Mutating an antibody Fv against a PqqD family protein

The surface covered by the binder ran from a set of strands bearing exposed aromatic and aliphatic side chains, across a positively charged turn, to a helix near the C-terminus. It belonged to a PqqD family protein from Eubacteriales. All structures and effects on binding described here were computed, and however believable, none was measured.

Target sequence: MKYTKTISIDSLVRRAEYIDAADLNGEKVMMNLDKGRYFALNEVGSRIWDMMDRPLTVRDIVDAMTREYEIDEQSCAKEVLAFLGKMYDEELISVG

Starting Fv: VH: QVQLQQPGAELVKPGASVKMSCKASGYNFKLLGMTWVKQRPGQGLEWIGDIFPANGVTNYNEKFKSKATLTVDTSSSTAYMQLRSLTSEDSAVYYCARLDPDDDFAVLSMRYWGQGTSVTVSS VL: DIVLTQSPVSLAVSLGQRATISCRASESLYDSSNNYLYWYQQKPGQAPKLLIYRASNLESGIPARFSGSGSRTDFTLTIHPVEADDVATYYCQQLARLPRTFGGGTKLEIK

Computed backbone of the complex, before any changes:
Amino acid sequence: MKYTKTISIDSLVRRAEYIDAADLNGEKVMMNLDKGRYFALNEVGSRIWDMMDRPLTVRDIVDAMTREYEIDEQSCAKEVLAFLGKMYDEELISVG
Amino acid sequence: QVQLQQPGAELVKPGASVKMSCKASGYNFKLLGMTWVKQRPGQGLEWIGDIFPANGVTNYNEKFKSKATLTVDTSSSTAYMQLRSLTSEDSAVYYCARLDPDDDFAVLSMRYWGQGTSVTVSS
Amino acid sequence: DIVLTQSPVSLAVSLGQRATISCRASESLYDSSNNYLYWYQQKPGQAPKLLIYRASNLESGIPARFSGSGSRTDFTLTIHPVEADDVATYYCQQLARLPRTFGGGTKLEIK
Repeated sequence: MKYTKTISIDSLVRRAEYIDAADLNGEKVMMNLDKGRYFALNEVGSRIWDMMDRPLTVRDIVDAMTREYEIDEQSCAKEVLAFLGKMYDEELISVG
Repeated sequence: QVQLQQPGAELVKPGASVKMSCKASGYNFKLLGMTWVKQRPGQGLEWIGDIFPANGVTNYNEKFKSKATLTVDTSSSTAYMQLRSLTSEDSAVYYCARLDPDDDFAVLSMRYWGQGTSVTVSS
Repeated sequence: DIVLTQSPVSLAVSLGQRATISCRASESLYDSSNNYLYWYQQKPGQAPKLLIYRASNLESGIPARFSGSGSRTDFTLTIHPVEADDVATYYCQQLARLPRTFGGGTKLEIK
């Protein structure tokens, strides 16, 4: 998985199936049952997770985040790509 | 100043049950999981199970599924473990520990531990 | 279940020398670019204390004389230089797969 493809600005991303999540005032707690690993997303990461309730491009996420936070587009794209890359490596999202 | 407060000792009779507490302070109790570990005198550590307060999800070591029940009371920021049908094999120190993030969002490290509850099962 | 085998079971080391503790896993602990191997120190009457997370990362507040190395199935905790405060039992733990398991422990003494 992590050896086959990197995520780019034009990638279509979505939540992986079989992820159990709970919402705590804008923060998410998730579990990958196969790995026995628990994940907590801060407010920003949880917001990105909420956007992925349906498939969307990384560009769509970046556009939304630059509207919601005071960050330039280039810096936002870098941070979003890094975040999504980590989520992909942990099998929390898929790229399609 | 994260703290996990456990009672120091419990003396119980064979066949009875005991419910011990782990009272958390210094963080948002719902945000992070709680794990429980058994240590018999002079012996190593055994994982019992985890509970995640946000959604009540539990993971049990199969060895302990019929012995232990993990619960939480979010209003008092307290995790509980109940051990049932006690035998001398259950005499041990029982620790709670918080599952902490290693990275931005992975929750794996057992960084903060309670002082342990010493359970003695005696006839 | 992943079995963790620590060696030696005990060792005695002179002050200022190097202590080396091995942990071998029955299956690879490598997953998603990480090795999920953890090291703890436990002194009598105390809870375990996290030293090293994910094989080689030093926990905040732990002296730099503690270090971890290794990957997949073979891991090492190194203490150099050994100090009197290091008398304890050391445990490895894996968090790669359920059930979570610990090594049998290694007791460090000063000779």

Heavy- and light-chain residues carry the prefixes H: and L:, numbered sequentially along each chain, and target residues have no prefix. Each variant was made from, and compared with, the best design so far, called the working design.

Variant 1. We began with H:V57N + L:A96Q. The valine in CDR-H2 had rested on M31, while the alanine in CDR-L3 only grazed K35 and R37. The pair was inferior by the score, and no reliable complex emerged. Losing a nonpolar contact or crowding R37 could each have been responsible.

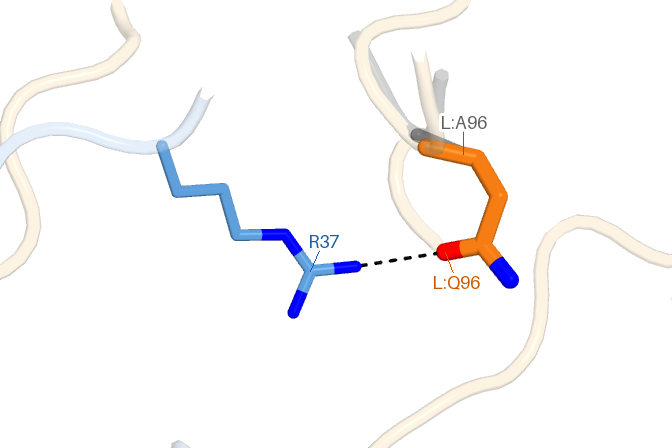
L:A96Q is shown near R37, with the old side chain gray, the new one orange and the target blue. Dashes in these pictures mark polar contacts in a single prediction; a bond that most other predictions lack is treated as absent in the text.

Variant 2. Next came H:N55S + L:S32N. The asparagine had touched A22, and the serine had hydrogen-bonded to K35 and the backbone of D89. These mutations were expected to reduce affinity. The binding mode became uncertain, leaving no contacts from which to assign a cause.

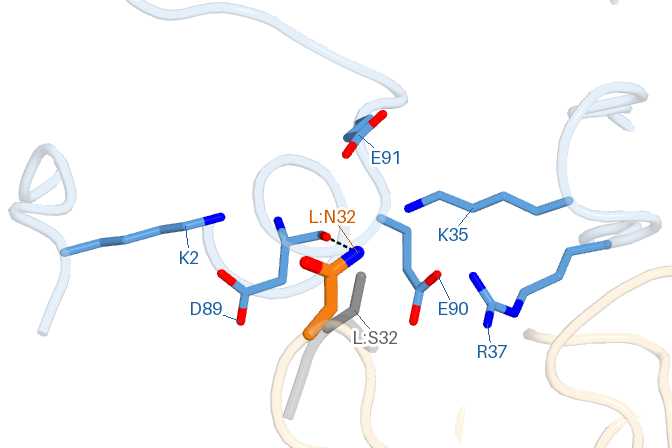
L:S32N is shown with K35, R37, D89 and E90.

Variant 3. In H:V107I + L:S33G, the CDR-H3 valine had lain against F39, and the serine had no lasting partner. The score was essentially unchanged, so neither mutation was kept. The isoleucine reached both Y38 and F39 and made a backbone hydrogen bond with Y38, while the glycine stayed unengaged. H:D50 lost its packing on Y38, perhaps offsetting any gain.

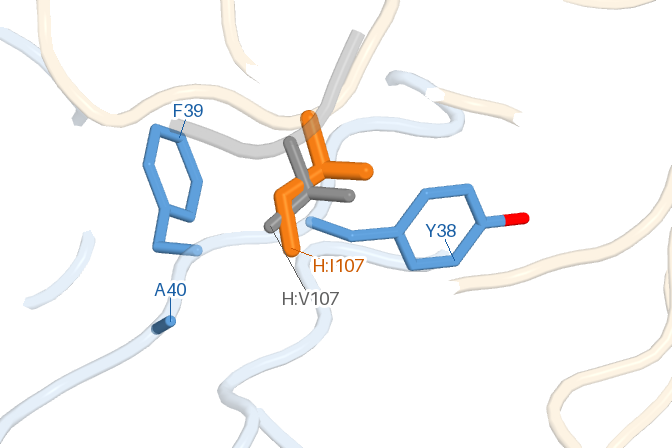
H:V107I is shown beside Y38, F39 and A40.

Variant 4. L:Y36E replaced a CDR-L1 tyrosine that packed against R37 and hydrogen-bonded to E90. This variant proved inferior by the score and could not be placed with confidence. Glutamate might have paired with R37, but it probably sacrificed a broad ring contact and brought negative charge close to E90.

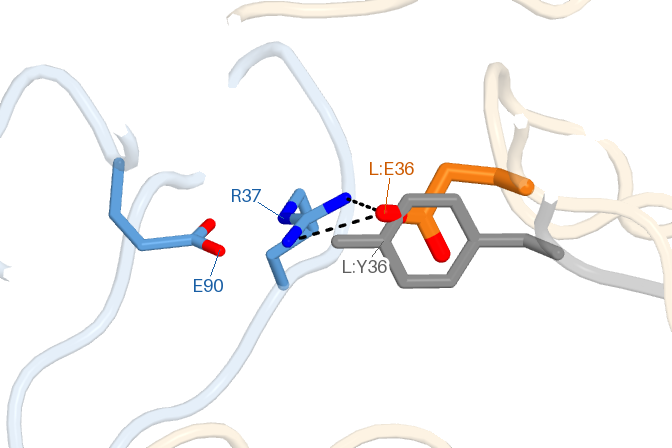
L:Y36E is shown with R37 and E90.

Variant 5. H:V107I + L:S32A revisited the valine on F39 and the serine bonded to K35 and D89. The combination was expected to enhance affinity and became the working design. The isoleucine repeated its earlier contacts, the alanine settled against D89 and E90, and H:F105 gained L92. Since H:V107I had brought no gain alongside L:S33G, the alanine plausibly mattered, perhaps by fitting closer to the helix, but it was never tested alone.

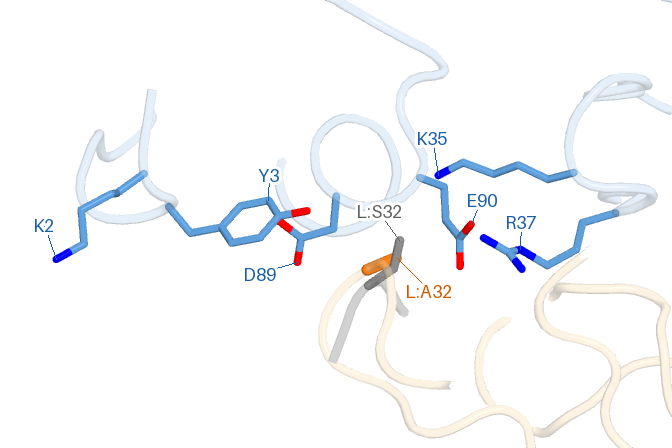
L:S32A is shown with K35, R37, D89 and E90.

Variant 6. H:G33P altered a CDR-H1 glycine that had no persistent contact with the target. The result was superior by the score and was carried forward. Proline packed against Y38, although H:N59 lost its hydrogen bond to that tyrosine. The small ring probably filled unused space, and it may also have stiffened the loop.

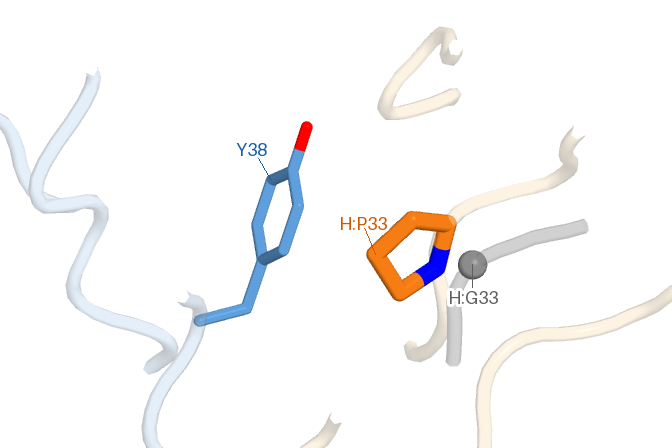
H:G33P is shown beside Y38.

Variant 7. Then came H:D50S + H:F105S. The aspartate had touched Y38, and the phenylalanine had nestled among F39, L41 and L92, its backbone bonded to A40. Here the prediction was reduced affinity. H:S50 still touched Y38, but H:S105 disengaged, and the backbone bonds shifted along CDR-H3 to H:A106 and H:L108. Emptying a hydrophobic patch was a likely cost, though the change at H:50 may have contributed.

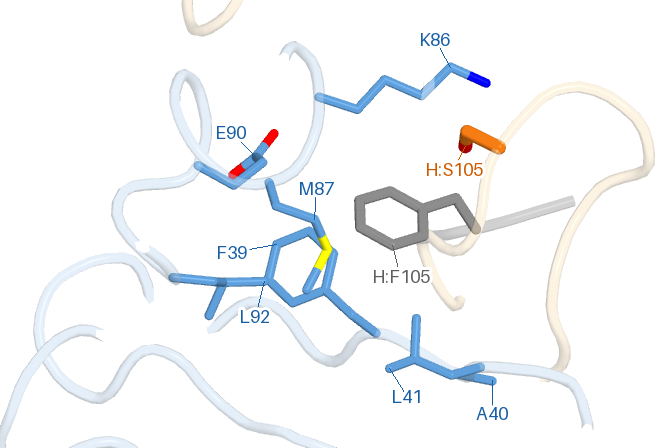
H:F105S is shown with F39, A40, L41, M87 and L92.

Variant 8. H:P33M + H:D104T exchanged the proline on Y38 and an aspartate that formed a salt bridge with K86. By the score, this was inferior to the working design. Methionine still reached Y38, whereas threonine found no stable partner. The missing charge pair, a more flexible CDR-H1, or both could explain the decline.

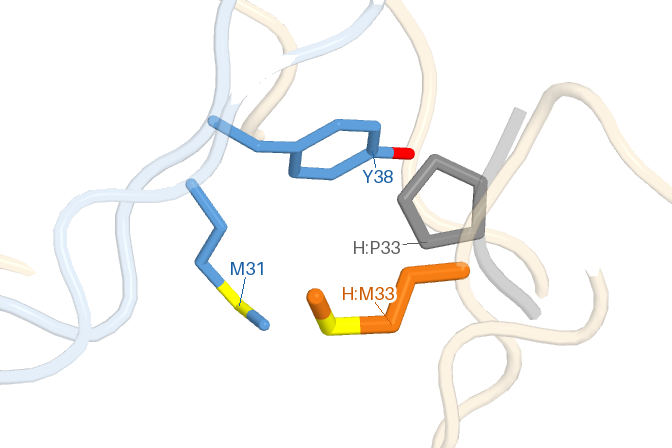
H:P33M is shown near M31 and Y38.

Variant 9. H:L31K + H:V57K put lysines in place of a leucine on L24 and a valine then resting on L33. Predicted affinity held about steady, and the pair was set aside. H:K31 kept L24 and formed a salt bridge with E27, while H:K57 left L33 to pair with D20. Such bridges may barely repay the cost of displacing water from the charges.

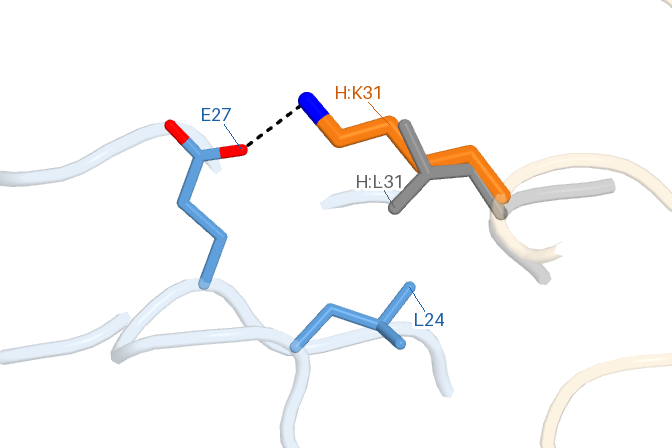
H:L31K is shown with L24 and E27.

Variant 10. H:N28T changed a CDR-H1 asparagine with no regular target contact. It made no real difference to the score and was not retained. Threonine likewise stayed out of the interface, which presumably explains why.

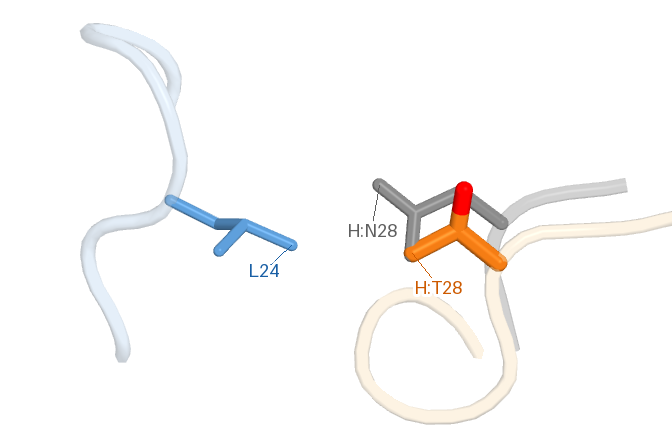
H:N28T is shown with L24.

Variant 11. H:L31W + H:A54Y introduced aromatics at two positions that had both leaned on L24. The variant scored about level with the working design, which stayed in place. Tryptophan spread over L24, E27, K28 and V29, and tyrosine touched A22 and hydrogen-bonded to the D23 backbone. The backbone pairing of CDR-H3 shifted too, so gains at the rim may have been offset elsewhere.

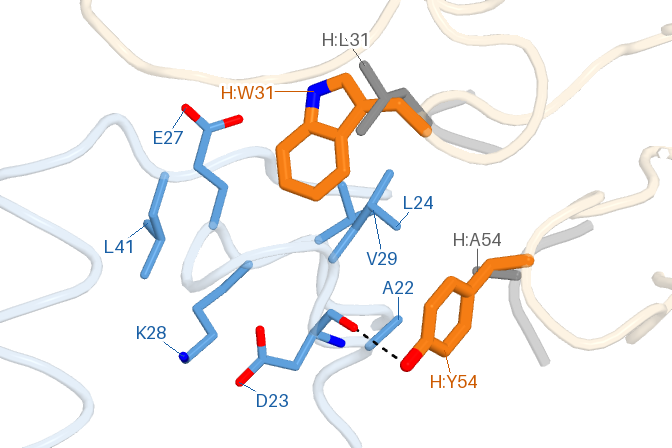
H:L31W + H:A54Y is shown with A22, D23, L24, E27, K28 and V29.

Variant 12. H:A106W enlarged an alanine that sat on F39. No appreciable change in affinity was expected, and the alanine stayed. Tryptophan covered F39, K86, M87, E90 and L92 and bonded to A40 through its backbone, but H:F105 lost F39. The new ring seemed to compete for a patch its neighbour already occupied.

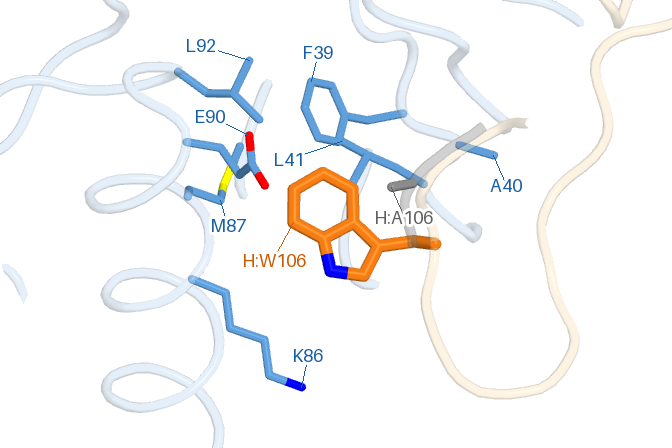
H:A106W is shown with F39, A40, K86, M87, E90 and L92.

Variant 13. H:A54V + H:A106T changed the alanines on L24 and F39, respectively. This pair came out superior by the score and became the working design. Valine packed on A22 and V29, threonine kept F39, and H:F52 and H:F105 picked up Y38 and M87. Compact, branched side chains may have tightened the fit without displacing neighbours, though their separate shares were unknown.

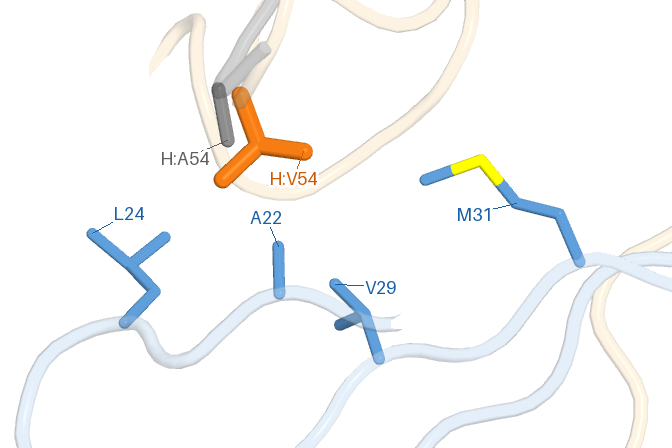
H:A54V is shown among A22, L24, V29 and M31.

Variant 14. H:L31K + H:V57K returned on this new background, where the leucine touched L24 and the valine M31 and L33. Again, predicted affinity hardly moved, and neither was adopted. Both lysines preserved the packing, and only H:K57 formed a salt bridge, with D20. Their aliphatic stems apparently substituted adequately, with little benefit from the charges.

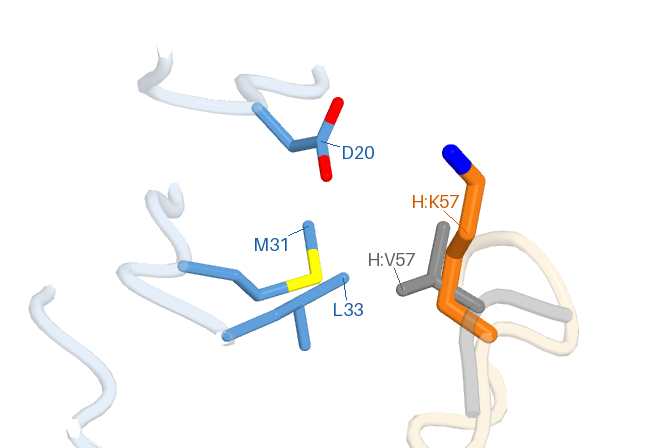
H:V57K is shown with D20, M31 and L33.

Variant 15. H:D50T replaced an aspartate that, in this working design, both touched and hydrogen-bonded to Y38. The mutation was expected to reduce affinity. Threonine kept the packing but lost the bond, and added contacts from H:I107 to F39 and A40 did not compensate. A carboxylate probably suited the tyrosine hydroxyl better, consistent with variant 7, which carried serine here.

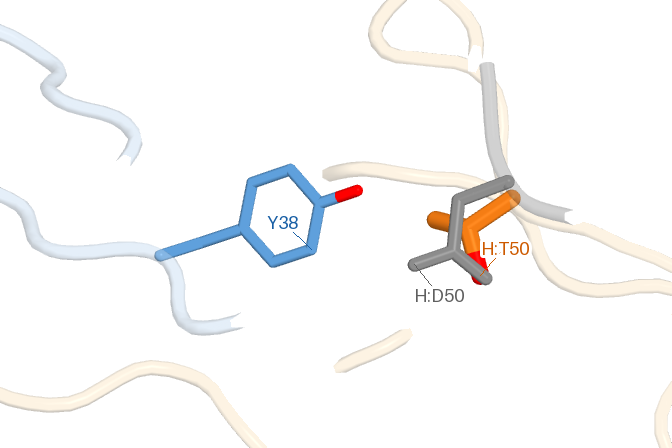
H:D50T is shown beside Y38.

The best design overall was variant 13, carrying H:G33P + H:A54V + H:A106T + H:V107I + L:S32A. It was far superior to the start by the score, although its modelled interface was only moderately certain.

Final Fv: VH: QVQLQQPGAELVKPGASVKMSCKASGYNFKLLPMTWVKQRPGQGLEWIGDIFPVNGVTNYNEKFKSKATLTVDTSSSTAYMQLRSLTSEDSAVYYCARLDPDDDFTILSMRYWGQGTSVTVSS VL: DIVLTQSPVSLAVSLGQRATISCRASESLYDASNNYLYWYQQKPGQAPKLLIYRASNLESGIPARFSGSGSRTDFTLTIHPVEADDVATYYCQQLARLPRTFGGGTKLEIK

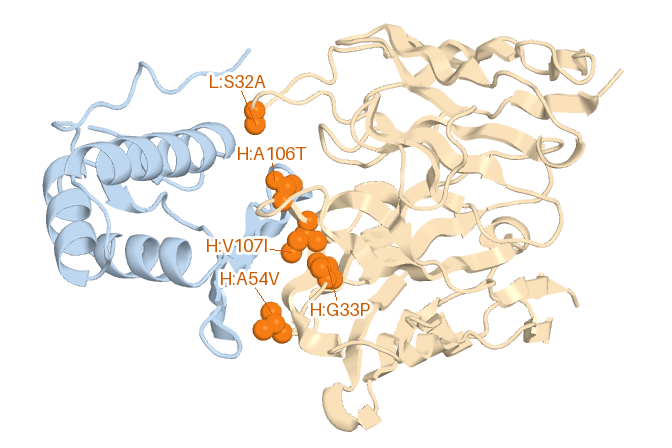
The final complex is shown with the target pale blue, the binder pale orange and the mutated side chains as orange spheres.

What did this target want? The predictions favored enclosing Y38, with proline at H:33, aspartate at H:50 as a hydrogen-bond acceptor, and nonpolar support from H:F52, H:L99 and H:I107. They favored CDR-H3 pairing its backbone with Y38 and A40, while an aromatic at H:105 covered F39, L41, M87 and L92. On the light chain, tyrosine at L:36 suited R37 and E90.

With less certainty, because these mutations came in pairs, they favored an acid at H:104 facing K86, alanine at L:32, and compact branched residues at H:54 and H:106. Large aromatics at H:31, H:54 or H:106 and lysines at H:31 and H:57 brought no predicted gain. The changes to avoid were glutamate at L:36, threonine at H:50 and, probably, a small polar residue at H:105.